The starting design is a 117-residue nanobody directed at (R)-specific enoyl-CoA hydratase, and modeling finds no reliable position for it on the enzyme. All complexes here are modeled, and the binding outcomes are predictions drawn from them rather than measurements.

Target sequence: MSAQSLEVGQKARLSKRFGAAEVAAFAALSEDFNPLHLDPAFAATTAFERPIVHGMLLASLFSGLLGQQLPGKGSIYLGQSLSFKLPVFVGDEVTAEVEVTALREDKPIATLTTRIFTQGGALAVTGEAVVKLP

Starting nanobody: QVQLVESGGGLVQSGDSLRLSCTASGRTSRIYQMGWYRQAPGKRRELVADISIDGSTDYADSVKGRFTISRDNTKDTVYLQMNSLKPEDTAVYYCNAAAKGRSDPYWGKGTQVTVSS

The two are predicted to dock like this:
């Protein structure tokens, strides 16, 4: 199989559901036990009214996409910006997408737009990744 | 329940401008975010622009510098100012609104924008 060069506009996607078990595991790993993510009674008192997935757990899907699909294995994550636009509720399926937006000619470095869409297709997370190519 | 009505679509020439509006009615106090998406024939629906309740905005790369999203003082209407239109902007433009406690946003029925060369 020949290696394929990256092209601007190339995309990859990943869909995943984050239920209560996944959120609890991330809380343990991250030390983020904010009841907004874990306690339905607490969440009911907030503007969200239901528990929401940690923004950083959602963003973790970009690491999976970049490391497994585009650019893929051997990629080194150099930087990431994030903006959290909408909540994602515990139990919902999201779709993460990365898109190559720039390739440097002088170094093996790519810039990608990174986005998460809610179950209903609205933008929940947006940002930009910089990676070193394998 | 929230209903969204888009208006302002039409047929224009390349280089022209259009202004789309979307008005929300019903239980609008529950809305966090409104946005514009578009779908060209044979393509996926894609983000154009959104505006959060705090006024922050996001734009697709293909429209940055040409399109501007804004919201009126009543908070129930959002606008999309589309300048320097190109044939590749031809699509049905959909308004959406994300609301408290809902997994699925509300969607409008869409308004057609056609840009001829």
């Amino acid at each position: 199989m020949s290696a394929q060069s990256l092209e601007v506009g190339q995309k990859a996607r990943l869909s995943k559901r984050f239920g209560a078990a996944e959120v609890a595991a991330f809380a343990a790993l991250s030390e983020d036990f904010n009841p907004l993510h874990l306690d339905p009674a607490f969440a009911a008192t907030t503007a969200f009214e239901r528990p929401i997935v940690h923004g950083m757990l959602l963003a973790s899907l970009f690491s999976g996409l970049l490391g497994q699909q585009l650019p893929g294995k051997g990629s080194i994550y150099l930087g990431q910006s994030l903006s959290f636009k909408l909540p994602v509720f515990v139990g919902d399926e999201v779709t993460a997408e990365v898109e190559v937006t720039a390739l440097r000619e002088d170094k093996p470095i790519a810039t990608l737009t990174t986005r998460i869409f809610t179950q209903g297709g609205a933008l929940a997370v947006t940002g930009e990744a910089v990676v070193k190519l394998p | 329940q929230v209903q969204l009505v888009e208006s302002g679509g039409g047929l224009v020439q390349s280089g022209d401008s259009l202004r789309l509006s979307c008005t929300a009615s019903g239980r609008t106090s529950r809305i966090y975010q409104m946005g514009w998406y578009r779908q060209a024939p044979g393509k996926r629906r894609e983000l154009v622009a959104d505006i959060s309740i705090d006024g922050s905005t996001d734009y697709a790369d293909s429209v940055k510098g040409r399109f501007t999203i804004s919201r009126d003082n009543t908070k129930d209407t959002v606008y999309l100012q589309m300048n320097s239109l190109k044939p590749e902007d031809t699509a049905v433009y959909y308004c959406n609104a994300a609301a408290k406690g809902r997994s699925d946003p509300y969607w409008g029925k869409g308004t057609q924008v056609t840009v001829s060369s």

Numbering runs sequentially along each chain, without an antibody numbering scheme. Every edit is in the binder, and each variant is compared with the working design, the best one so far.

## Variant 1

Problem: If the starting design acquires S56R+S103I, which way is binding predicted to move?

Solution: Downward. The edits replace small polar serines with a long cation in CDR2 and a branched hydrophobe in CDR3. Neither design docks convincingly, so contacts cannot explain the decline, and the starting design stays.

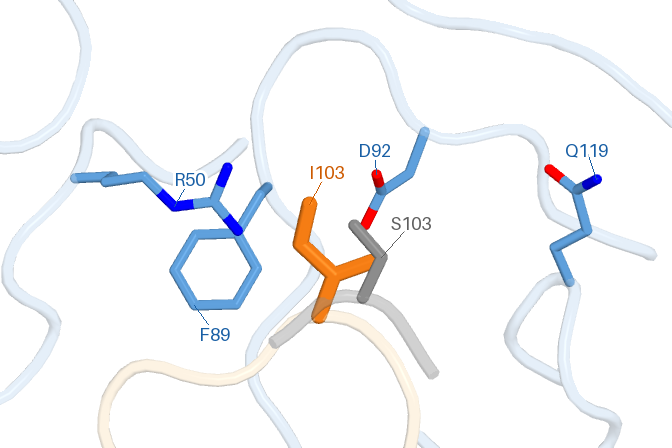
S103I near target Arg50, Phe89 and Asp92, with the old side chain gray, the new one orange and target residues blue. Each close-up shows one of several predicted models, with close polar atoms joined by dashes; the description keeps to bonds found in a majority of the models.

## Variant 2

Problem: Is the nanobody predicted to be a worse binder after S52R?

Solution: Yes, worse. A bulky, positive side chain replaces a small hydroxyl in CDR2. Placement is uncertain before and after, leaving the cause open, and Ser52 is retained.

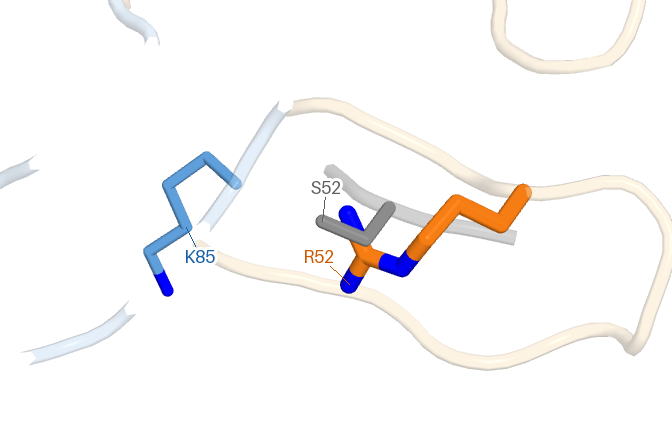
S52R beside target Lys85.

## Variant 3

Problem: Does S103E+P105S weaken predicted binding?

Solution: No, it strengthens it, and this variant becomes the working design. The nanobody now takes a definite position, with its Ser105 brushing target Gly120 and Ala122 while its Glu103 finds no lasting partner. Removing proline may let CDR3 adapt to that target loop, but the paired edits cannot be credited separately.

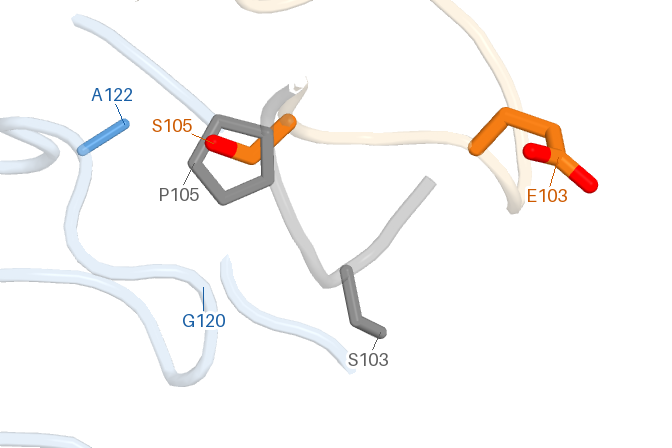
S103E+P105S near target Gly120 and Ala122, with the old binder overlaid on the new pose.

## Variant 4

Problem: Is S52A expected to be deleterious to binding?

Solution: Yes, severely, so it is dropped. Binder Ser52 in CDR2 only grazes target Lys85, yet with alanine the complex is no longer well defined. Since arginine also fares poorly here, the position may need a side chain that is both small and polar.

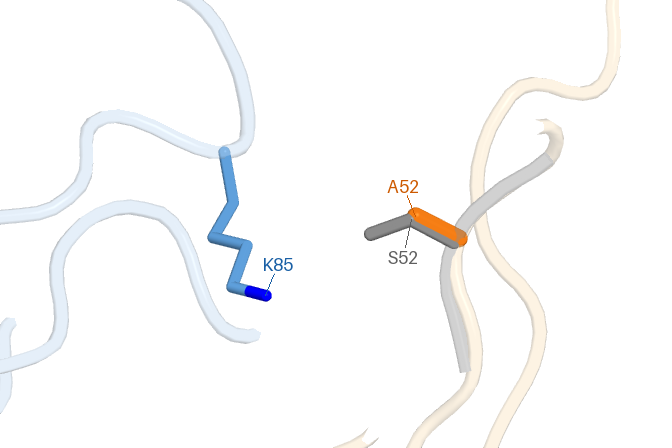
S52A beside target Lys85.

## Variant 5

Problem: Is the N96F+G101N variant predicted to improve on the working design?

Solution: No, it is a long step backward and is set aside. In CDR3, Asn96 lightly touches target Ala122 and Gly101 skims target Phe89; the variant has no dependable placement. Either the added aromatic bulk or the loss of glycine's flexibility could disturb the loop.

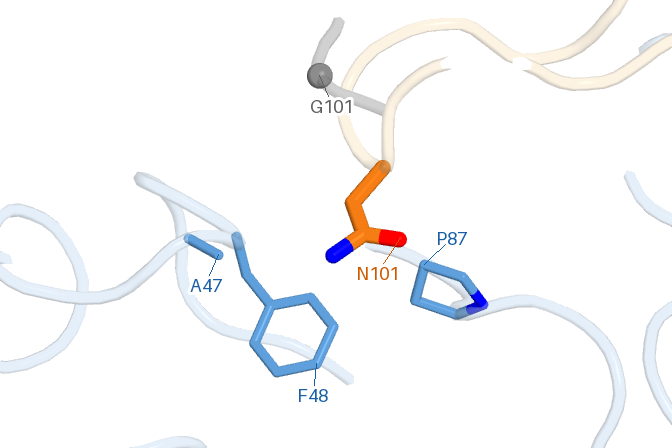
G101N near target Ala47, Phe48 and Pro87.

## Variant 6

Problem: Is modeled binding enhanced by Y32L+D58N?

Solution: No, it is greatly diminished, and the pair is not kept. Tyr32 in CDR1 rests against target Leu86. Asp58 in CDR2 forms a salt bridge with target Arg115, lies against target Leu123 and Thr126, and hydrogen-bonds to that threonine. The variant cannot be placed reliably. Neutral asparagine cannot form a salt bridge, a plausible cause, though this variant alone does not separate the edits.

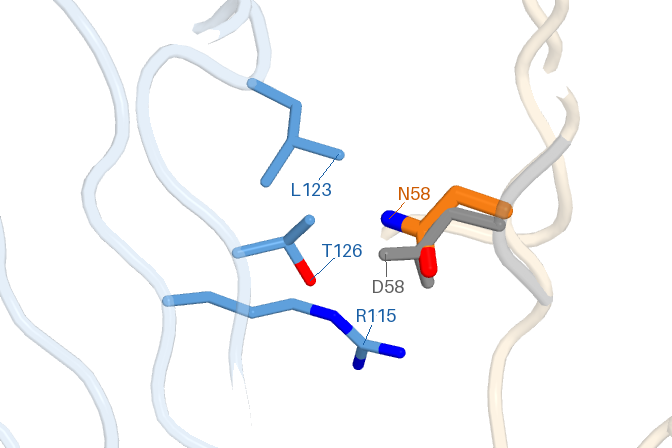
D58N among target Arg115, Leu123 and Thr126.

## Variant 7

Problem: Suppose the working design acquires N96P: where does predicted binding go?

Solution: Sharply downward, so Asn96 stays. Its faint contact with target Ala122 gives way to an unsettled complex. So small a contact hardly explains the loss. Asparagine may instead support the base of CDR3 in a way that neither rigid proline nor bulky phenylalanine can.

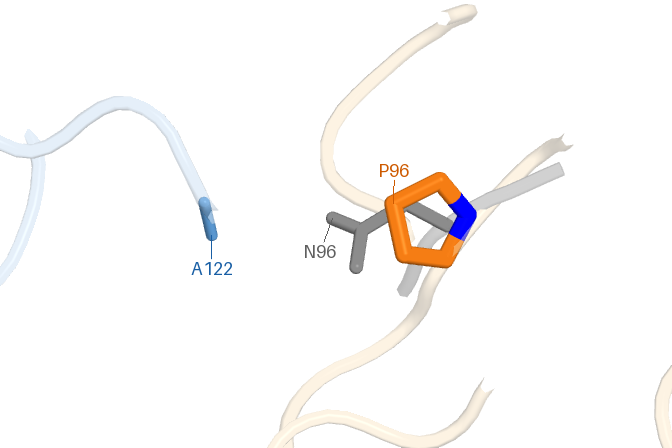
N96P near target Ala122.

## Variant 8

Problem: Does A98G make the nanobody a worse binder in the model?

Solution: No, it is predicted to bind about the same, and the working design stands. Ala98 in CDR3 presses its methyl group against target Leu86, which glycine hardly reaches. Meanwhile binder Ser52 gains a hydrogen bond to target Lys85, perhaps offsetting the lost packing.

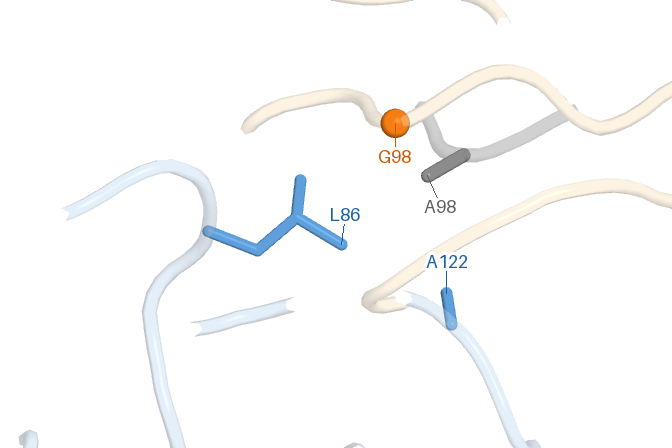
A98G beside target Leu86 and Ala122.

## Variant 9

Problem: Is N96R+R102F expected to weaken binding?

Solution: Yes, greatly, and both CDR3 edits are discarded. Binder Asn96 grazes target Ala122, while binder Arg102 lies against target Arg50 despite their shared positive charge. Phenylalanine would remove that repulsion, yet the variant finds no stable placement. The result fits a need for Asn96, without revealing what R102F does alone.

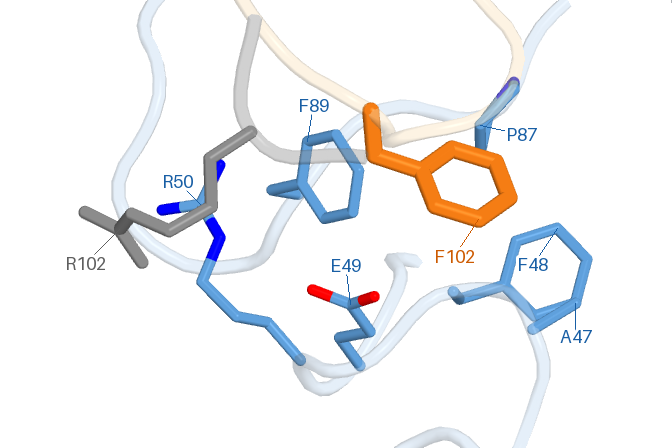
R102F near target Phe48, Glu49, Arg50 and Phe89.

## Variant 10

Problem: Is S52Q deleterious to computed binding?

Solution: Yes, deleterious, and the serine remains. Its slight contact with target Lys85 is replaced by an uncertain docking. Glutamine can hydrogen-bond but is much longer, so polarity alone seems insufficient. Together with arginine and alanine, it suggests this CDR2 position needs a compact hydroxyl.

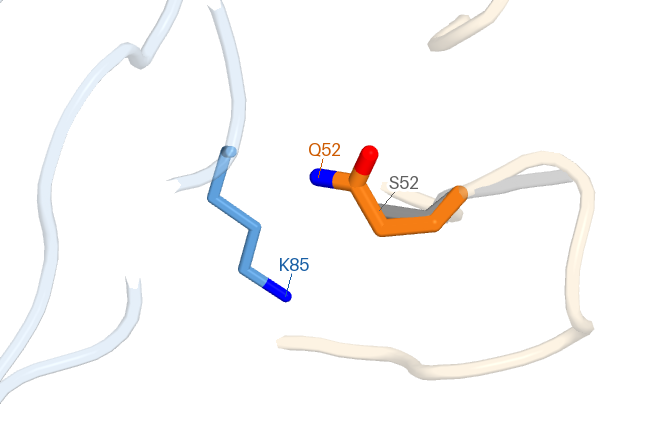
S52Q beside target Lys85.

## Variant 11

Problem: Would the Y59W variant be a predicted improvement on the working design?

Solution: No, it is roughly equal and is not adopted. Tyrosine and tryptophan at this CDR2 position both hydrogen-bond to target Arg115 through the binder's backbone, which probably explains why the choice of ring matters little.

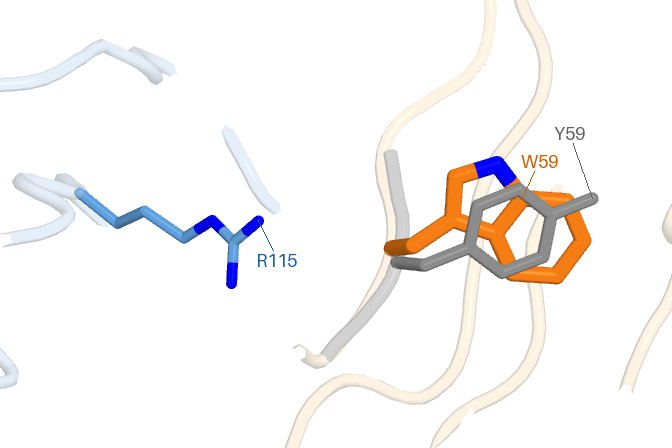
Y59W beside target Arg115.

## Variant 12

Problem: Does D104R enhance predicted binding?

Solution: No, it is essentially unaltered, so Asp104 stays. This CDR3 aspartate sits near target Asp92, another negative charge. Arginine removes that pairing but makes no persistent contact of its own, suggesting that the repulsion costs little.

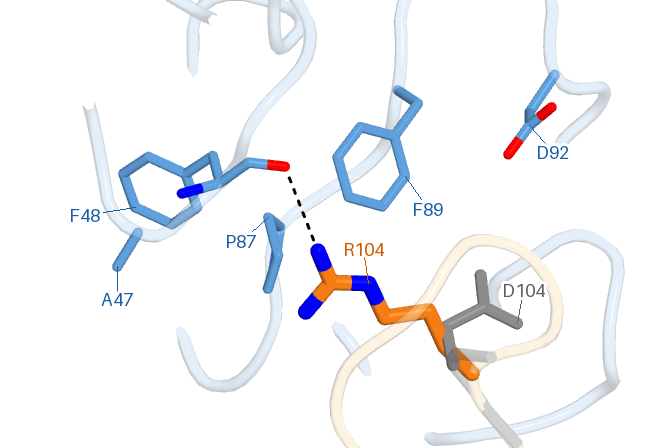
D104R near target Phe48, Phe89 and Asp92.

## Variant 13

Problem: If the working design acquires Y32L alone, which way should binding move in the model?

Solution: Strongly upward, and this becomes the working design. Both residues lie against target Leu86, so the contacts alone do not explain the gain. The smaller, nonpolar leucine may fit that hydrophobic spot more snugly. This also points to D58N as the damaging edit in variant 6.

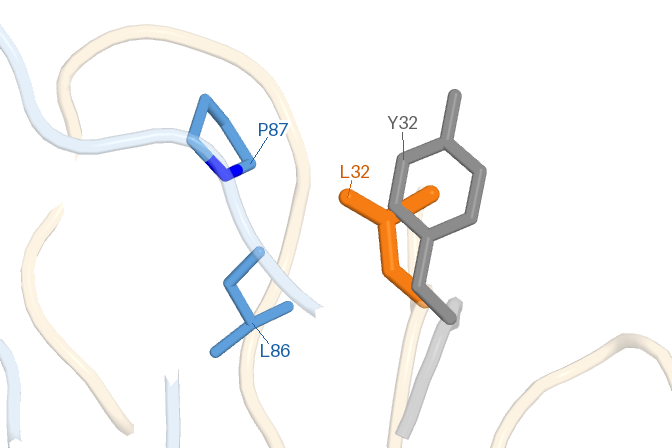
Y32L beside target Leu86 and Pro87.

## Variant 14

Problem: Is the nanobody predicted to bind worse after E103S?

Solution: No, far better, and the restored serine is carried forward. Where Glu103 has no steady partner, Ser103 hydrogen-bonds to target Arg50 and Asp92, and its backbone bonds to the backbone of target Gly120. A short hydroxyl can both donate and accept hydrogen bonds, which likely suits these oppositely charged neighbors.

Elsewhere, binder Asp50 settles against target Leu123, and binder Arg102 leaves the like-charged target Arg50. In hindsight, P105S is probably the useful half of variant 3.

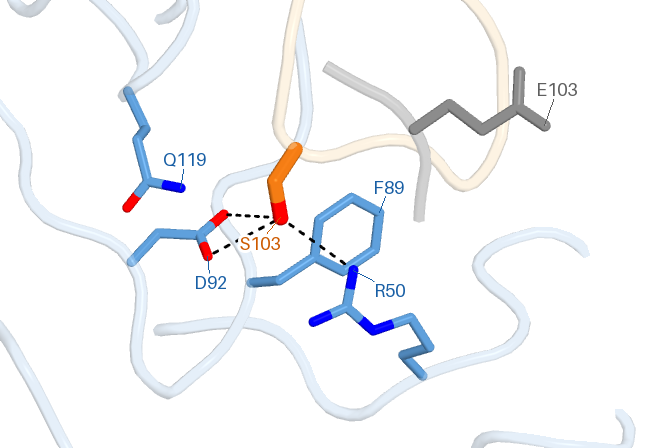
E103S among target Arg50, Phe89 and Asp92, with the old binder overlaid on the new pose.

## Variant 15

Problem: Does R102S+S105Y weaken modeled binding?

Solution: Yes, drastically, and neither CDR3 edit is kept. Binder Arg102 only skims target Phe89, whereas binder Ser105 nestles against target Gly120 and hydrogen-bonds to its backbone. With both replaced, the docking becomes unreliable. Tyrosine may be too large for so close an approach, though R102S could also contribute.

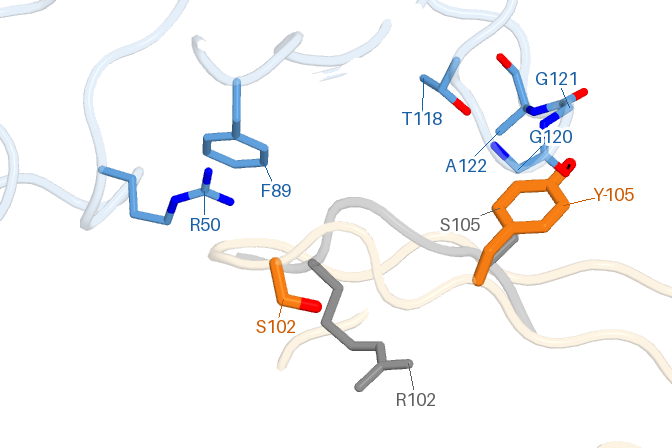
R102S+S105Y near target Phe89, Gly120 and Gly121.

## Variant 16

Problem: Is S103N predicted to be deleterious to binding?

Solution: Yes, and Ser103 stays. Asparagine keeps the hydrogen bond to target Asp92 and leans on target Phe89, but loses the bonds to target Arg50 and Gly120. Like glutamate, and perhaps isoleucine, it seems too large to sit as serine does.

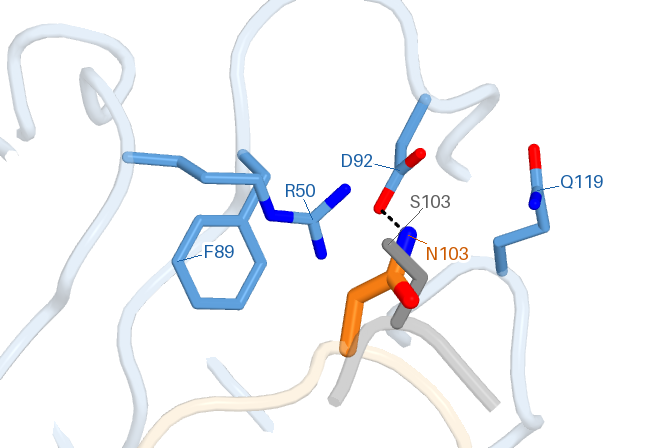
S103N among target Arg50, Phe89 and Asp92.

## What the target wants

The best design overall is variant 14, which differs from the start by Y32L+P105S. It has a confidently modeled interface and is predicted to bind far better.

Final nanobody: QVQLVESGGGLVQSGDSLRLSCTASGRTSRILQMGWYRQAPGKRRELVADISIDGSTDYADSVKGRFTISRDNTKDTVYLQMNSLKPEDTAVYYCNAAAKGRSDSYWGKGTQVTVSS

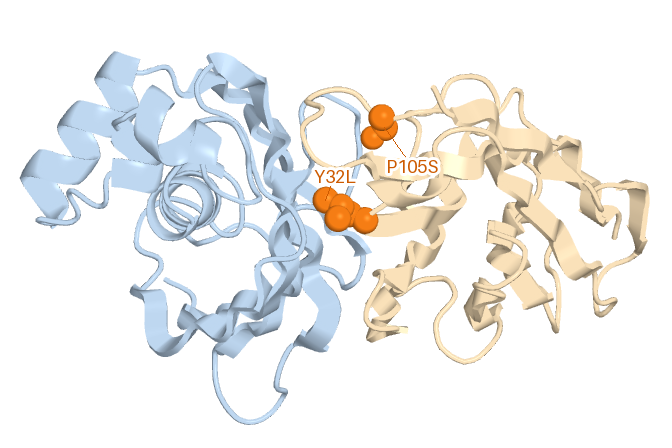
The final complex, with the target pale blue, the binder pale orange and side chains that differ from the start as orange spheres.

The predictions favor small polar residues in CDR3: Ser103 linking target Arg50, Asp92 and Gly120, and Ser105 against the backbone of that glycine. At target Leu86 they favor leucine over tyrosine at binder position 32, with binder Gln33 and Ala98 packing alongside. In CDR2 they favor a negative charge at position 58, where aspartate pairs with target Arg115 in the earlier model and with target Lys85 in the final one.

Several untested positions also carry the modeled interface. Framework Tyr37 and Leu47 cover target Phe117, and binder Tyr37 and Trp107 hydrogen-bond to the backbone of the target loop spanning Gly120 to Leu123. Binder Arg30 and Glu46 form salt bridges with target Glu49 and Lys11, respectively.

The edits tried at binder positions 59, 98 and 104 make little predicted difference. The predictions argue against replacing binder Ser52 or Asn96, even though their contacts look slight, and against neutralizing Asp58 or enlarging Ser103. More tentatively, they disfavor proline or a bulky ring at binder position 105.